# Mutations in a minibinder designed against protein S100-A10

The target was protein S100-A10.

Target sequence: MPSQMEHAMETLMFTFHKYAGDKNHLSKEDLRVLMEKEFPGFLENQRDPMALDKIMKDLDQCRDGKVGFQGFFSLVAGLTIACNDYFVLHMKQKGRK

Starting binder sequence: DSKKDEIYSLADELIKEPENLFTVIIAFLVAQLIDEYEEYLTDESEEKIIKTLIDLKKDPKKAFEAFKKITEIIAEAVNN

All structures and changes in binding were computed predictions rather than laboratory measurements.

## Round 1: p.Asn20Thr + p.Ala27Val + p.Glu36Tyr + p.Val78Ile

The starting binder served as the first template. Its loop residue Asn20 lay against target Glu38, and Val78 in helix 4 against target Met91, while Ala27 and Glu36 in helix 2 had no lasting contacts. Predicted recognition of the target was poorer, and the mutations were discarded. Thr20 additionally reached target Pro40 and Ile78 kept its partner, but binder Phe22 lost target Cys83. No single mutation could be blamed.

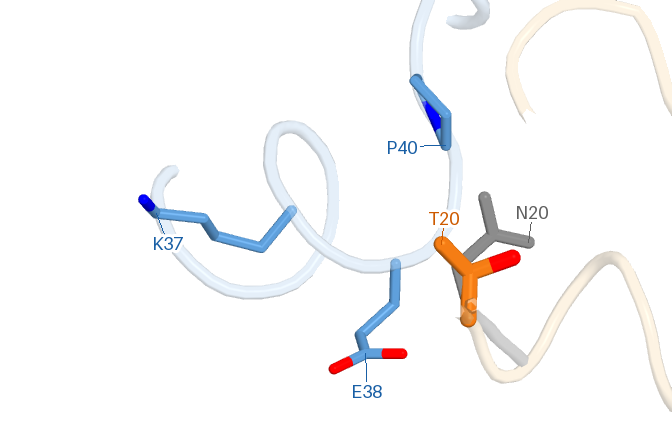
The p.Asn20Thr site, with the old side chain in gray, the new in orange, and target Lys37, Glu38 and Pro40 in blue. Dashes in these pictures mark polar contacts in a single prediction; the text goes by what most predictions agree on, which may be fewer bonds.

## Round 2: p.Glu72Gln

Binder Glu72, in helix 4, only grazed target Tyr86. Modelled in complex, the variant seemed no different as a binder, so the template stood. Gln72 had no stable partner, suggesting that the glutamate's charge had contributed little.

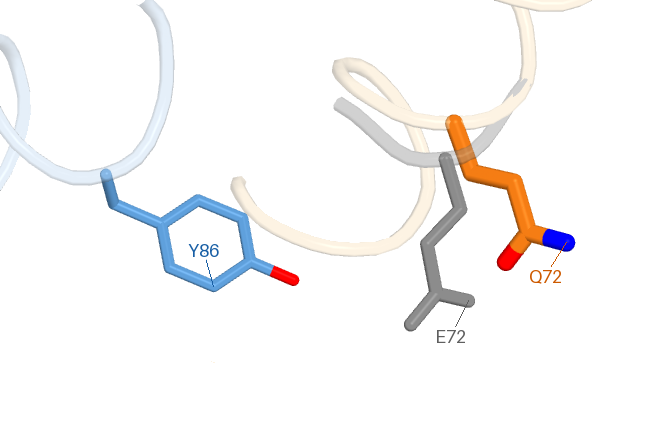
The p.Glu72Gln mutation beside target Tyr86.

## Round 3: p.Phe28Val + p.Tyr40Trp + p.Thr71Phe + p.Ala75Gln

In helix 2, Phe28 rested on target Gln4 and Met5, and Tyr40 had no regular partner. In helix 4, Thr71 met target Tyr86 and Phe87, while Ala75 brushed target His90 and Met91. The variant was classified as strongly affinity-reducing in the prediction and was rejected. It could not be placed reliably on the target, so lost packing at binder position 28 and crowding at 71 remained conjectures.

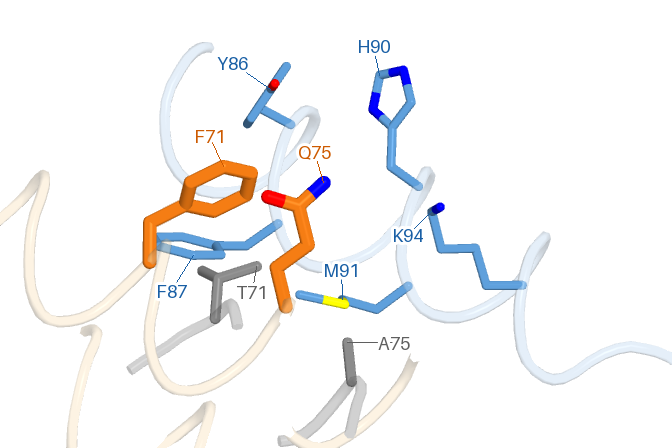
The p.Thr71Phe + p.Ala75Gln sites with target Tyr86, Phe87, His90, Met91 and Lys94.

## Round 4: p.Leu33Tyr

Leu33, in binder helix 2, packed against target Phe87. The variant was predicted to bind more avidly than the template and replaced it. Tyr33 kept that packing and added a hydrogen bond to target Asn84. A ring bearing a hydroxyl probably suited this spot, where an aromatic side chain adjoined a polar amide.

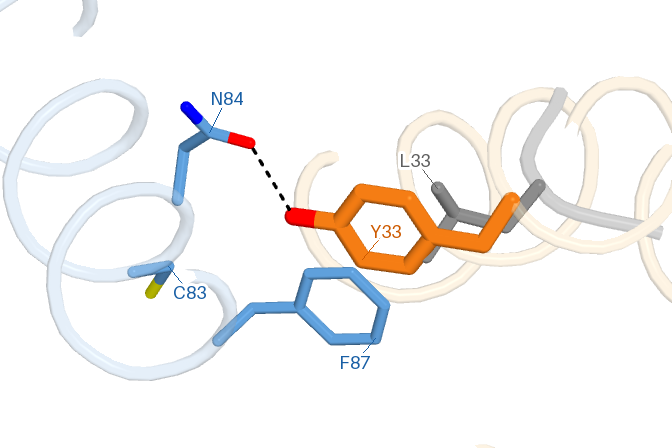
The p.Leu33Tyr mutation with target Cys83, Asn84 and Phe87.

## Round 5: p.Asn20Ser

Binder Asn20 again lay against target Glu38. Taken alone, the serine mutation was expected to leave binding about as tight, and it was not retained. Ser20 preserved the contact, and binder Leu21 gained a main-chain hydrogen bond with the same glutamate. The asparagine amide appeared dispensable.

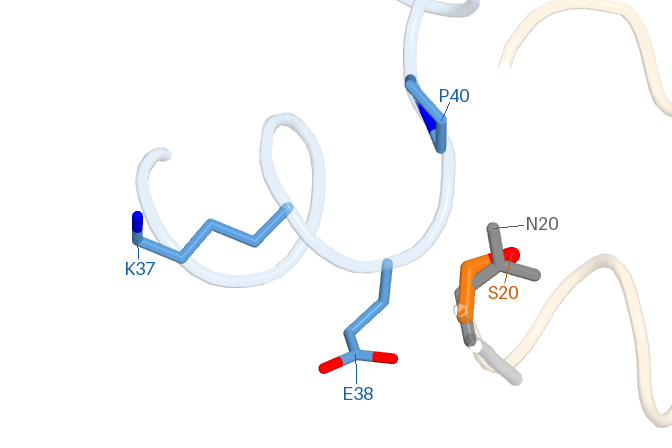
The p.Asn20Ser mutation near target Lys37, Glu38 and Pro40.

## Round 6: p.Thr71Met

Binder Thr71 sat against the rings of target Tyr86 and Phe87. Predicted recognition was far poorer, and threonine was kept. Met71 also reached target His90, but binder Phe64, Phe67 and Lys68 all lost target Tyr86. The longer side chain may have propped helix 4 away from that ring.

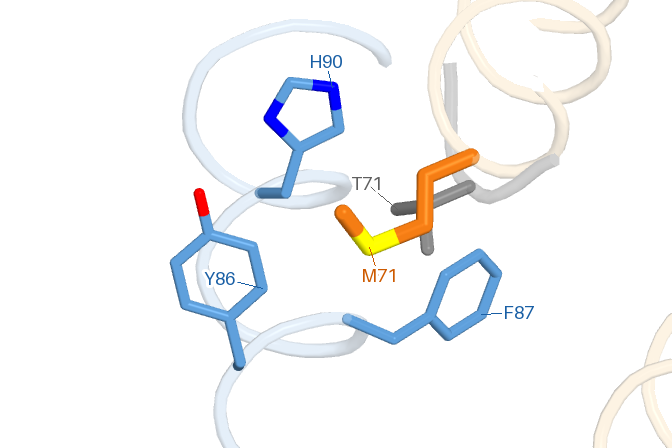
The p.Thr71Met mutation with target Tyr86, Phe87 and His90.

## Round 7: p.Tyr33Asp + p.Glu46Phe + p.Thr71Pro + p.Ile74Phe

Binder Tyr33, Thr71 and Ile74 surrounded target Phe87, also engaging target Asn84, Tyr86 and Met91, respectively. Glu46, in helix 3, had no lasting contact. The modelled variant seemed a much weaker binder and was dropped. Asp33 lost the hydrogen bond and scarcely reached target Phe87, which Phe74 left altogether. Proline may also have distorted helix 4, although these effects could not be separated.

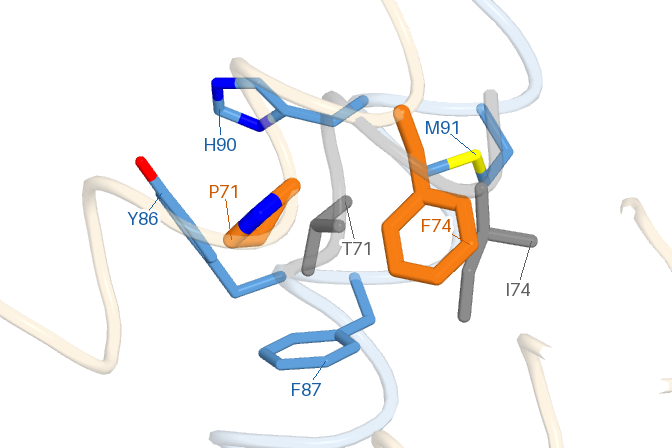
The p.Thr71Pro + p.Ile74Phe sites with target Tyr86, Phe87, His90 and Met91.

## Round 8: p.Leu21His + p.Ile25Leu + p.Lys68Phe + p.Thr71Trp

In helix 2, Leu21 nestled among target Leu12, Glu38, Phe39 and Phe72, with a backbone hydrogen bond to that glutamate, while Ile25 met target Phe39, Val76 and Thr80. Binder Lys68 and Thr71 shared target Tyr86. The prediction classed the variant as severely affinity-reducing, leaving the template unchanged. No dependable complex emerged. A polar histidine in a largely hydrophobic pocket and a bulky Trp71 were both plausible causes.

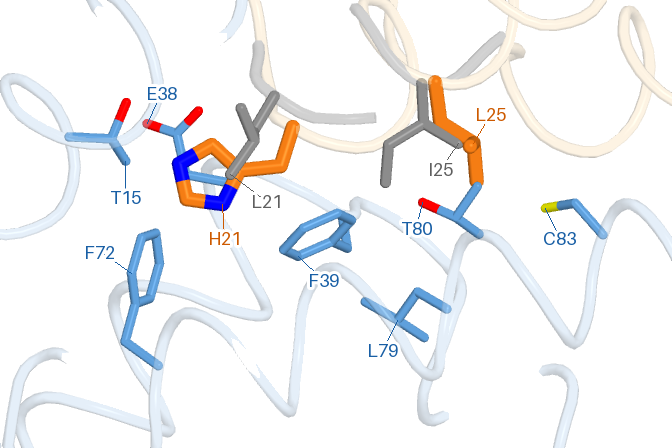
The p.Leu21His + p.Ile25Leu sites, with the variant superimposed on the earlier design's pose, among target Thr15, Glu38, Phe39, Phe72, Leu79, Thr80 and Cys83.

## Round 9: p.Lys61Gly

Binder Lys61, in a loop, made marginal contact with target Pro40. The variant was predicted to bind about as well as the template, which was retained. Gly61 remained equally marginal, implying that the lysine side chain did little there.

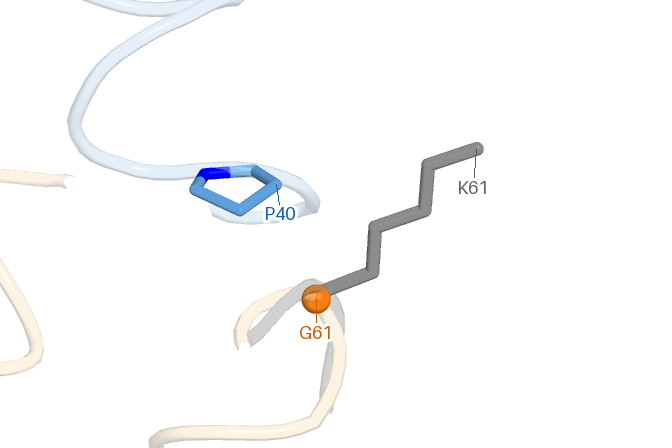
The p.Lys61Gly mutation near target Pro40.

## Round 10: p.Tyr33Phe + p.Tyr37Met + p.Pro60Leu + p.Phe67Ile

Binder Tyr33 engaged target Asn84 and Phe87, and Tyr37, a turn further along, covered target Phe87 and Met91. Phe67 in helix 4 met target Cys83 and Tyr86, whereas loop residue Pro60 had no steady partner. Together, the mutations were expected to loosen binding greatly and were abandoned. The binder's position became uncertain, perhaps because interface rings and the Tyr33 hydroxyl were removed at once.

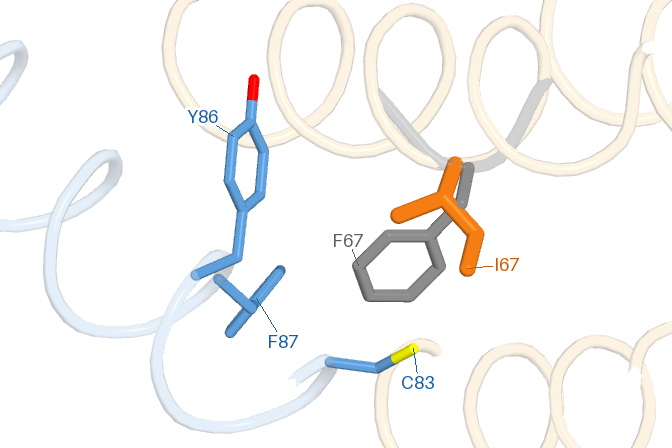
The p.Phe67Ile site, with the variant overlaid on the earlier design's pose, beside target Cys83, Tyr86 and Phe87.

## Round 11: p.Phe22Met

Phe22, early in binder helix 2, packed against target Phe39 and Cys83 and shared a main-chain hydrogen bond with target Glu38. Predicted recognition was better, and the variant became the template. Met22 kept the bond and the phenylalanine contact. It relinquished target Cys83 to binder Phe64, while binder Leu21 gained target Thr15. A slimmer, flexible side chain may have let its neighbours settle more closely.

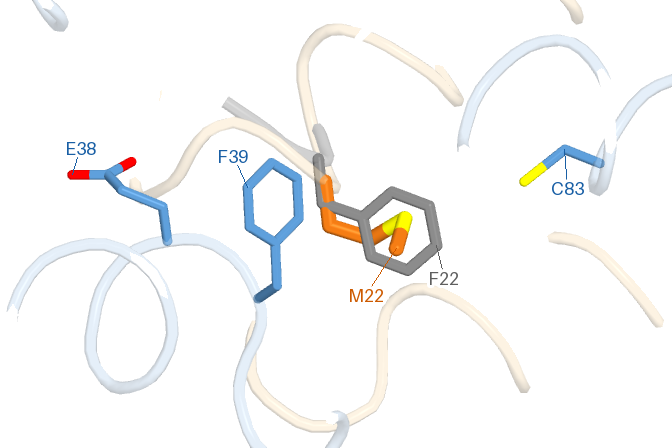
The p.Phe22Met mutation with target Glu38, Phe39 and Cys83.

## Round 12: p.Pro18Asp + p.Ala31Lys + p.Tyr37Glu + p.Glu76Trp

Binder Pro18, in a loop, rested on target Thr11, and Tyr37 on target Phe87 and Met91. Ala31 in helix 2 and Glu76 in helix 4 only skimmed target Gln4 and Lys94, respectively. In the model, the variant appeared a far weaker binder, and it was set aside. Asp18 and Glu37 retained only faint contacts, Lys31 stayed marginal, and Trp76 found no partner. Replacing packing side chains with carboxylates was a likely but unisolated cause.

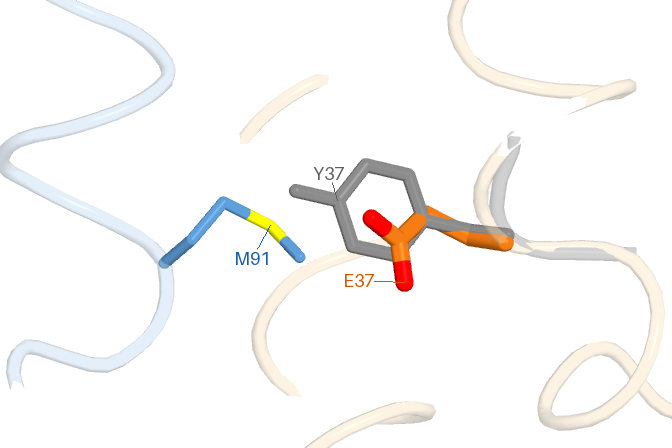
The p.Tyr37Glu site beside target Met91, with the old binder superimposed on the new pose.

## Round 13: p.Ile15Tyr + p.Asn20Tyr + p.Ile25Trp + p.Asn79Tyr

Ile15, in binder helix 1, lay against target Gln4, His7 and Ala8, with a backbone hydrogen bond to target Thr11. Binder Asn20 met target Glu38, Ile25 met target Val76 and Thr80, and Asn79 hydrogen-bonded to the backbone of target Lys94. The variant was predicted to be strongly affinity-reducing and was rejected. It adopted no trustworthy binding arrangement, possibly because the large rings overfilled these sites.

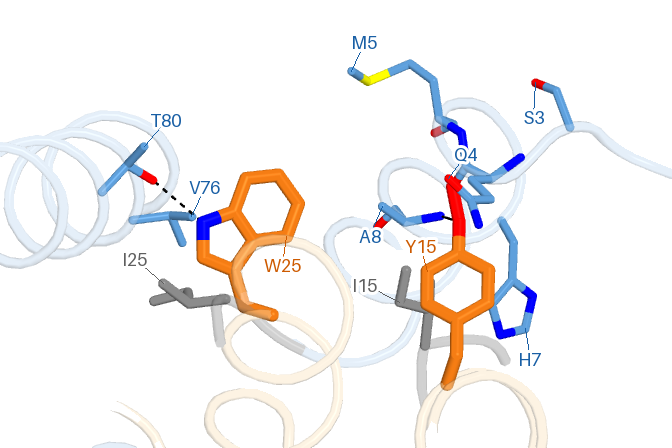
The p.Ile15Tyr + p.Ile25Trp sites with target Ser3, Gln4, Met5, His7, Ala8, Val76 and Thr80.

## Round 14: p.Asn20Thr + p.Met22Leu + p.Tyr33Phe + p.Lys61Ser

Binder Asn20 and Met22 engaged the target's Glu38–Phe39 segment, Tyr33 held target Asn84 and Phe87, and Lys61 grazed target Pro40. The variant was predicted to bind much less avidly than the template and was discarded. Leu22 kept the methionine's contacts and Thr20 added target Pro40, but Phe33 could not hydrogen-bond to target Asn84. This supported a role for the hydroxyl without isolating it.

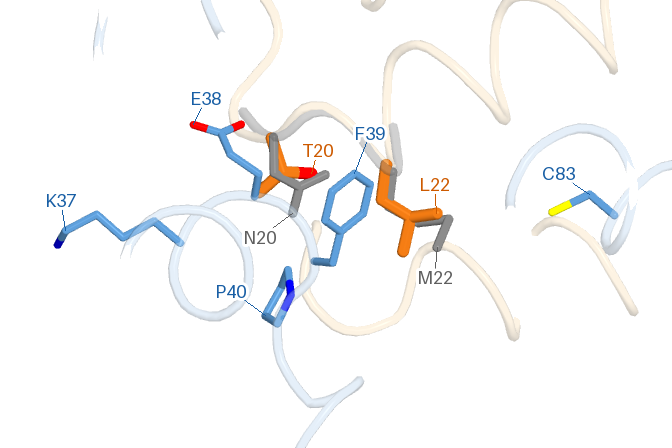
The p.Asn20Thr + p.Met22Leu sites with target Lys37, Glu38, Phe39, Pro40 and Cys83.

## Round 15: p.Val24Leu

Val24, in binder helix 2, lightly touched target Ala8 and Thr11. On its own, leucine was expected to leave binding essentially unchanged, and the template stood. Leu24 packed against both residues, but binder Ile15 lost target His7 and Ala8, and binder Asp12 lost its hydrogen bond to the histidine. Gains and losses may have cancelled.

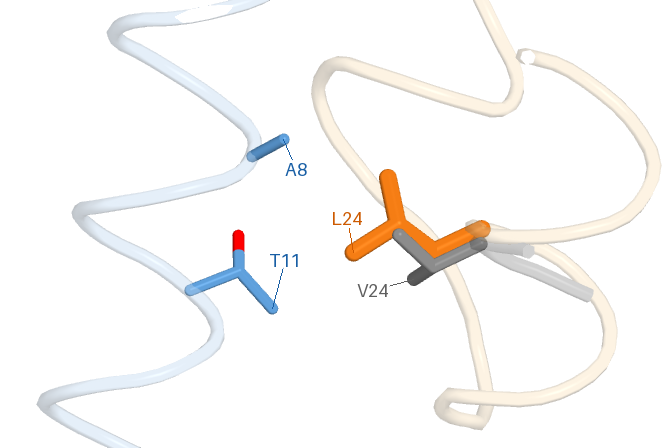
The p.Val24Leu mutation beside target Ala8 and Thr11.

## Round 16: p.Ser2Asn

Ser2, at the start of binder helix 1, had no persistent target contact. Predicted recognition was intact but no better, so serine remained. Asn2 likewise found no partner, presumably lying too far from the interface.

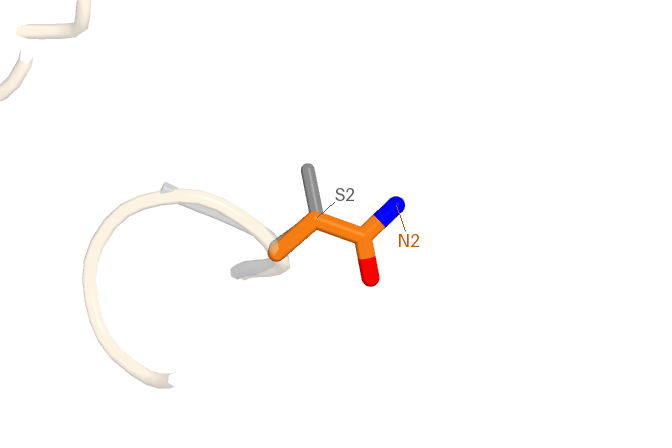
The p.Ser2Asn mutation, with no target residue near enough to be drawn.

## Round 17: p.Asp1Ser + p.Val24Leu + p.Ala31Lys + p.Glu72Asp

The binder's terminal Asp1 had no regular partner. Val24 brushed target Ala8 and Thr11, Ala31 target Gln4, and Glu72 target Lys94. The modelled variant seemed a stronger binder and became the template. Lys31 and binder Asp12 now hydrogen-bonded to target Gln4, and Asp72 to target His90, while Ser1 and Leu24 made no lasting contact. These peripheral bonds plausibly helped, although no mutation could be credited individually, and Lys31 had formed no such bond in round 12.

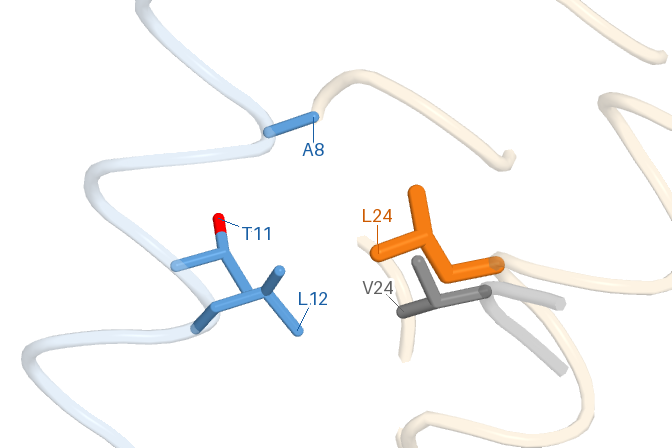
The p.Val24Leu site with target Ala8, Thr11 and Leu12.

## Round 18: p.Lys61Arg

Binder Lys61 still lay just within reach of target Pro40. The mutation was classified as affinity-neutral in the prediction and was not adopted. Arg61 was similarly peripheral, which, like the glycine result, suggested a tolerant position.

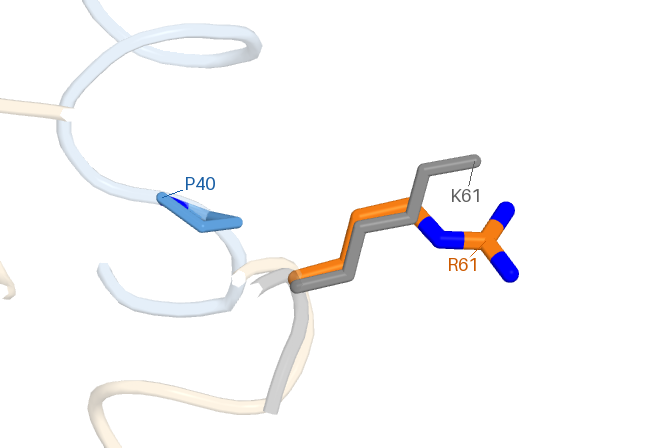
The p.Lys61Arg mutation near target Pro40.

## Round 19: p.Leu29Ile

Leu29, in binder helix 2, loosely touched target Thr80, Cys83 and Asn84. The variant was predicted to bind less avidly than the template, and leucine was kept. Ile29 grazed only the cysteine. Its β-branched shape may have fitted the helix or the site less well, although such faint contacts explained little.

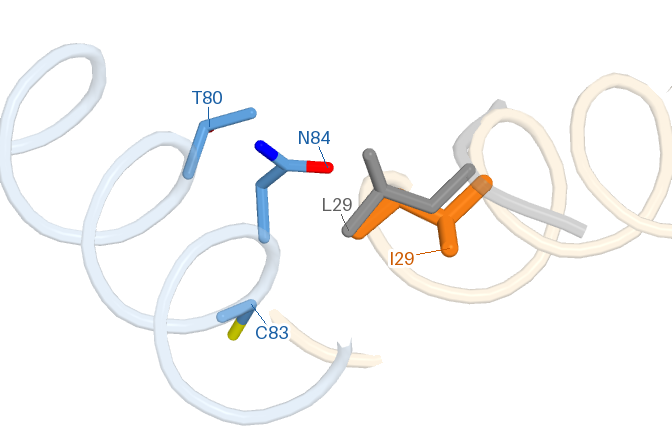
The p.Leu29Ile mutation with target Thr80, Cys83 and Asn84.

## The resulting binder

The best design came from round 17 and carried p.Asp1Ser + p.Phe22Met + p.Val24Leu + p.Ala31Lys + p.Leu33Tyr + p.Glu72Asp. Its interface was modelled with confidence, and its predicted binding far exceeded that of the starting design.

Final binder sequence: SSKKDEIYSLADELIKEPENLMTLIIAFLVKQYIDEYEEYLTDESEEKIIKTLIDLKKDPKKAFEAFKKITDIIAEAVNN

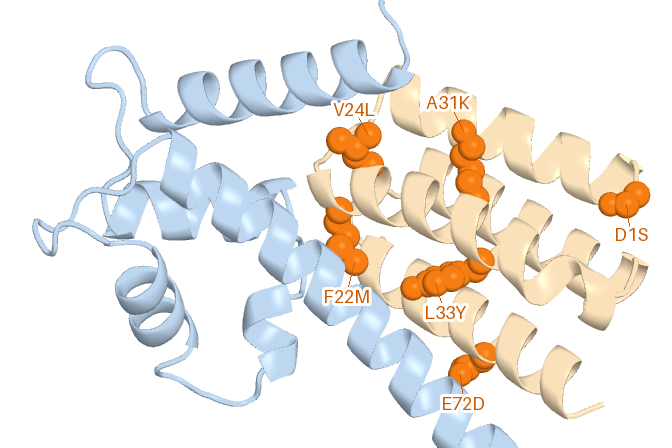
The whole final complex, with the target in pale blue, the binder in pale orange, and side chains differing from the start as orange spheres.

## What the predictions favored

The predictions favored hydrophobic coverage of two target regions. At the first, binder Leu21 lay among target Leu12, Thr15, Phe39 and Phe72, supported by Ile25 and a flexible methionine at position 22, while the backbones of binder residues 21 and 22 bonded to target Glu38.

At the second, around target Tyr86, Phe87 and Met91, the binder presented aromatic Tyr33, Tyr37 and Phe67, aliphatic Ile74 and Val78, and a compact Thr71. Tyrosine was preferred to leucine at binder position 33, probably because it also hydrogen-bonded to target Asn84. At the margins, polar binder residues 12, 31 and 72 paired with target Gln4 and His90, though their separate contributions were unresolved. Binder positions 2 and 61 tolerated single substitutions, as did position 20 with serine.

The predictions argued against lengthening binder Thr71, every replacement of which accompanied a large loss, and against isoleucine at position 29. On weaker evidence from combined mutations, they also disfavored removing the Tyr33 hydroxyl, placing polar or charged side chains on the hydrophobic patches, and crowding close-packed positions with large rings.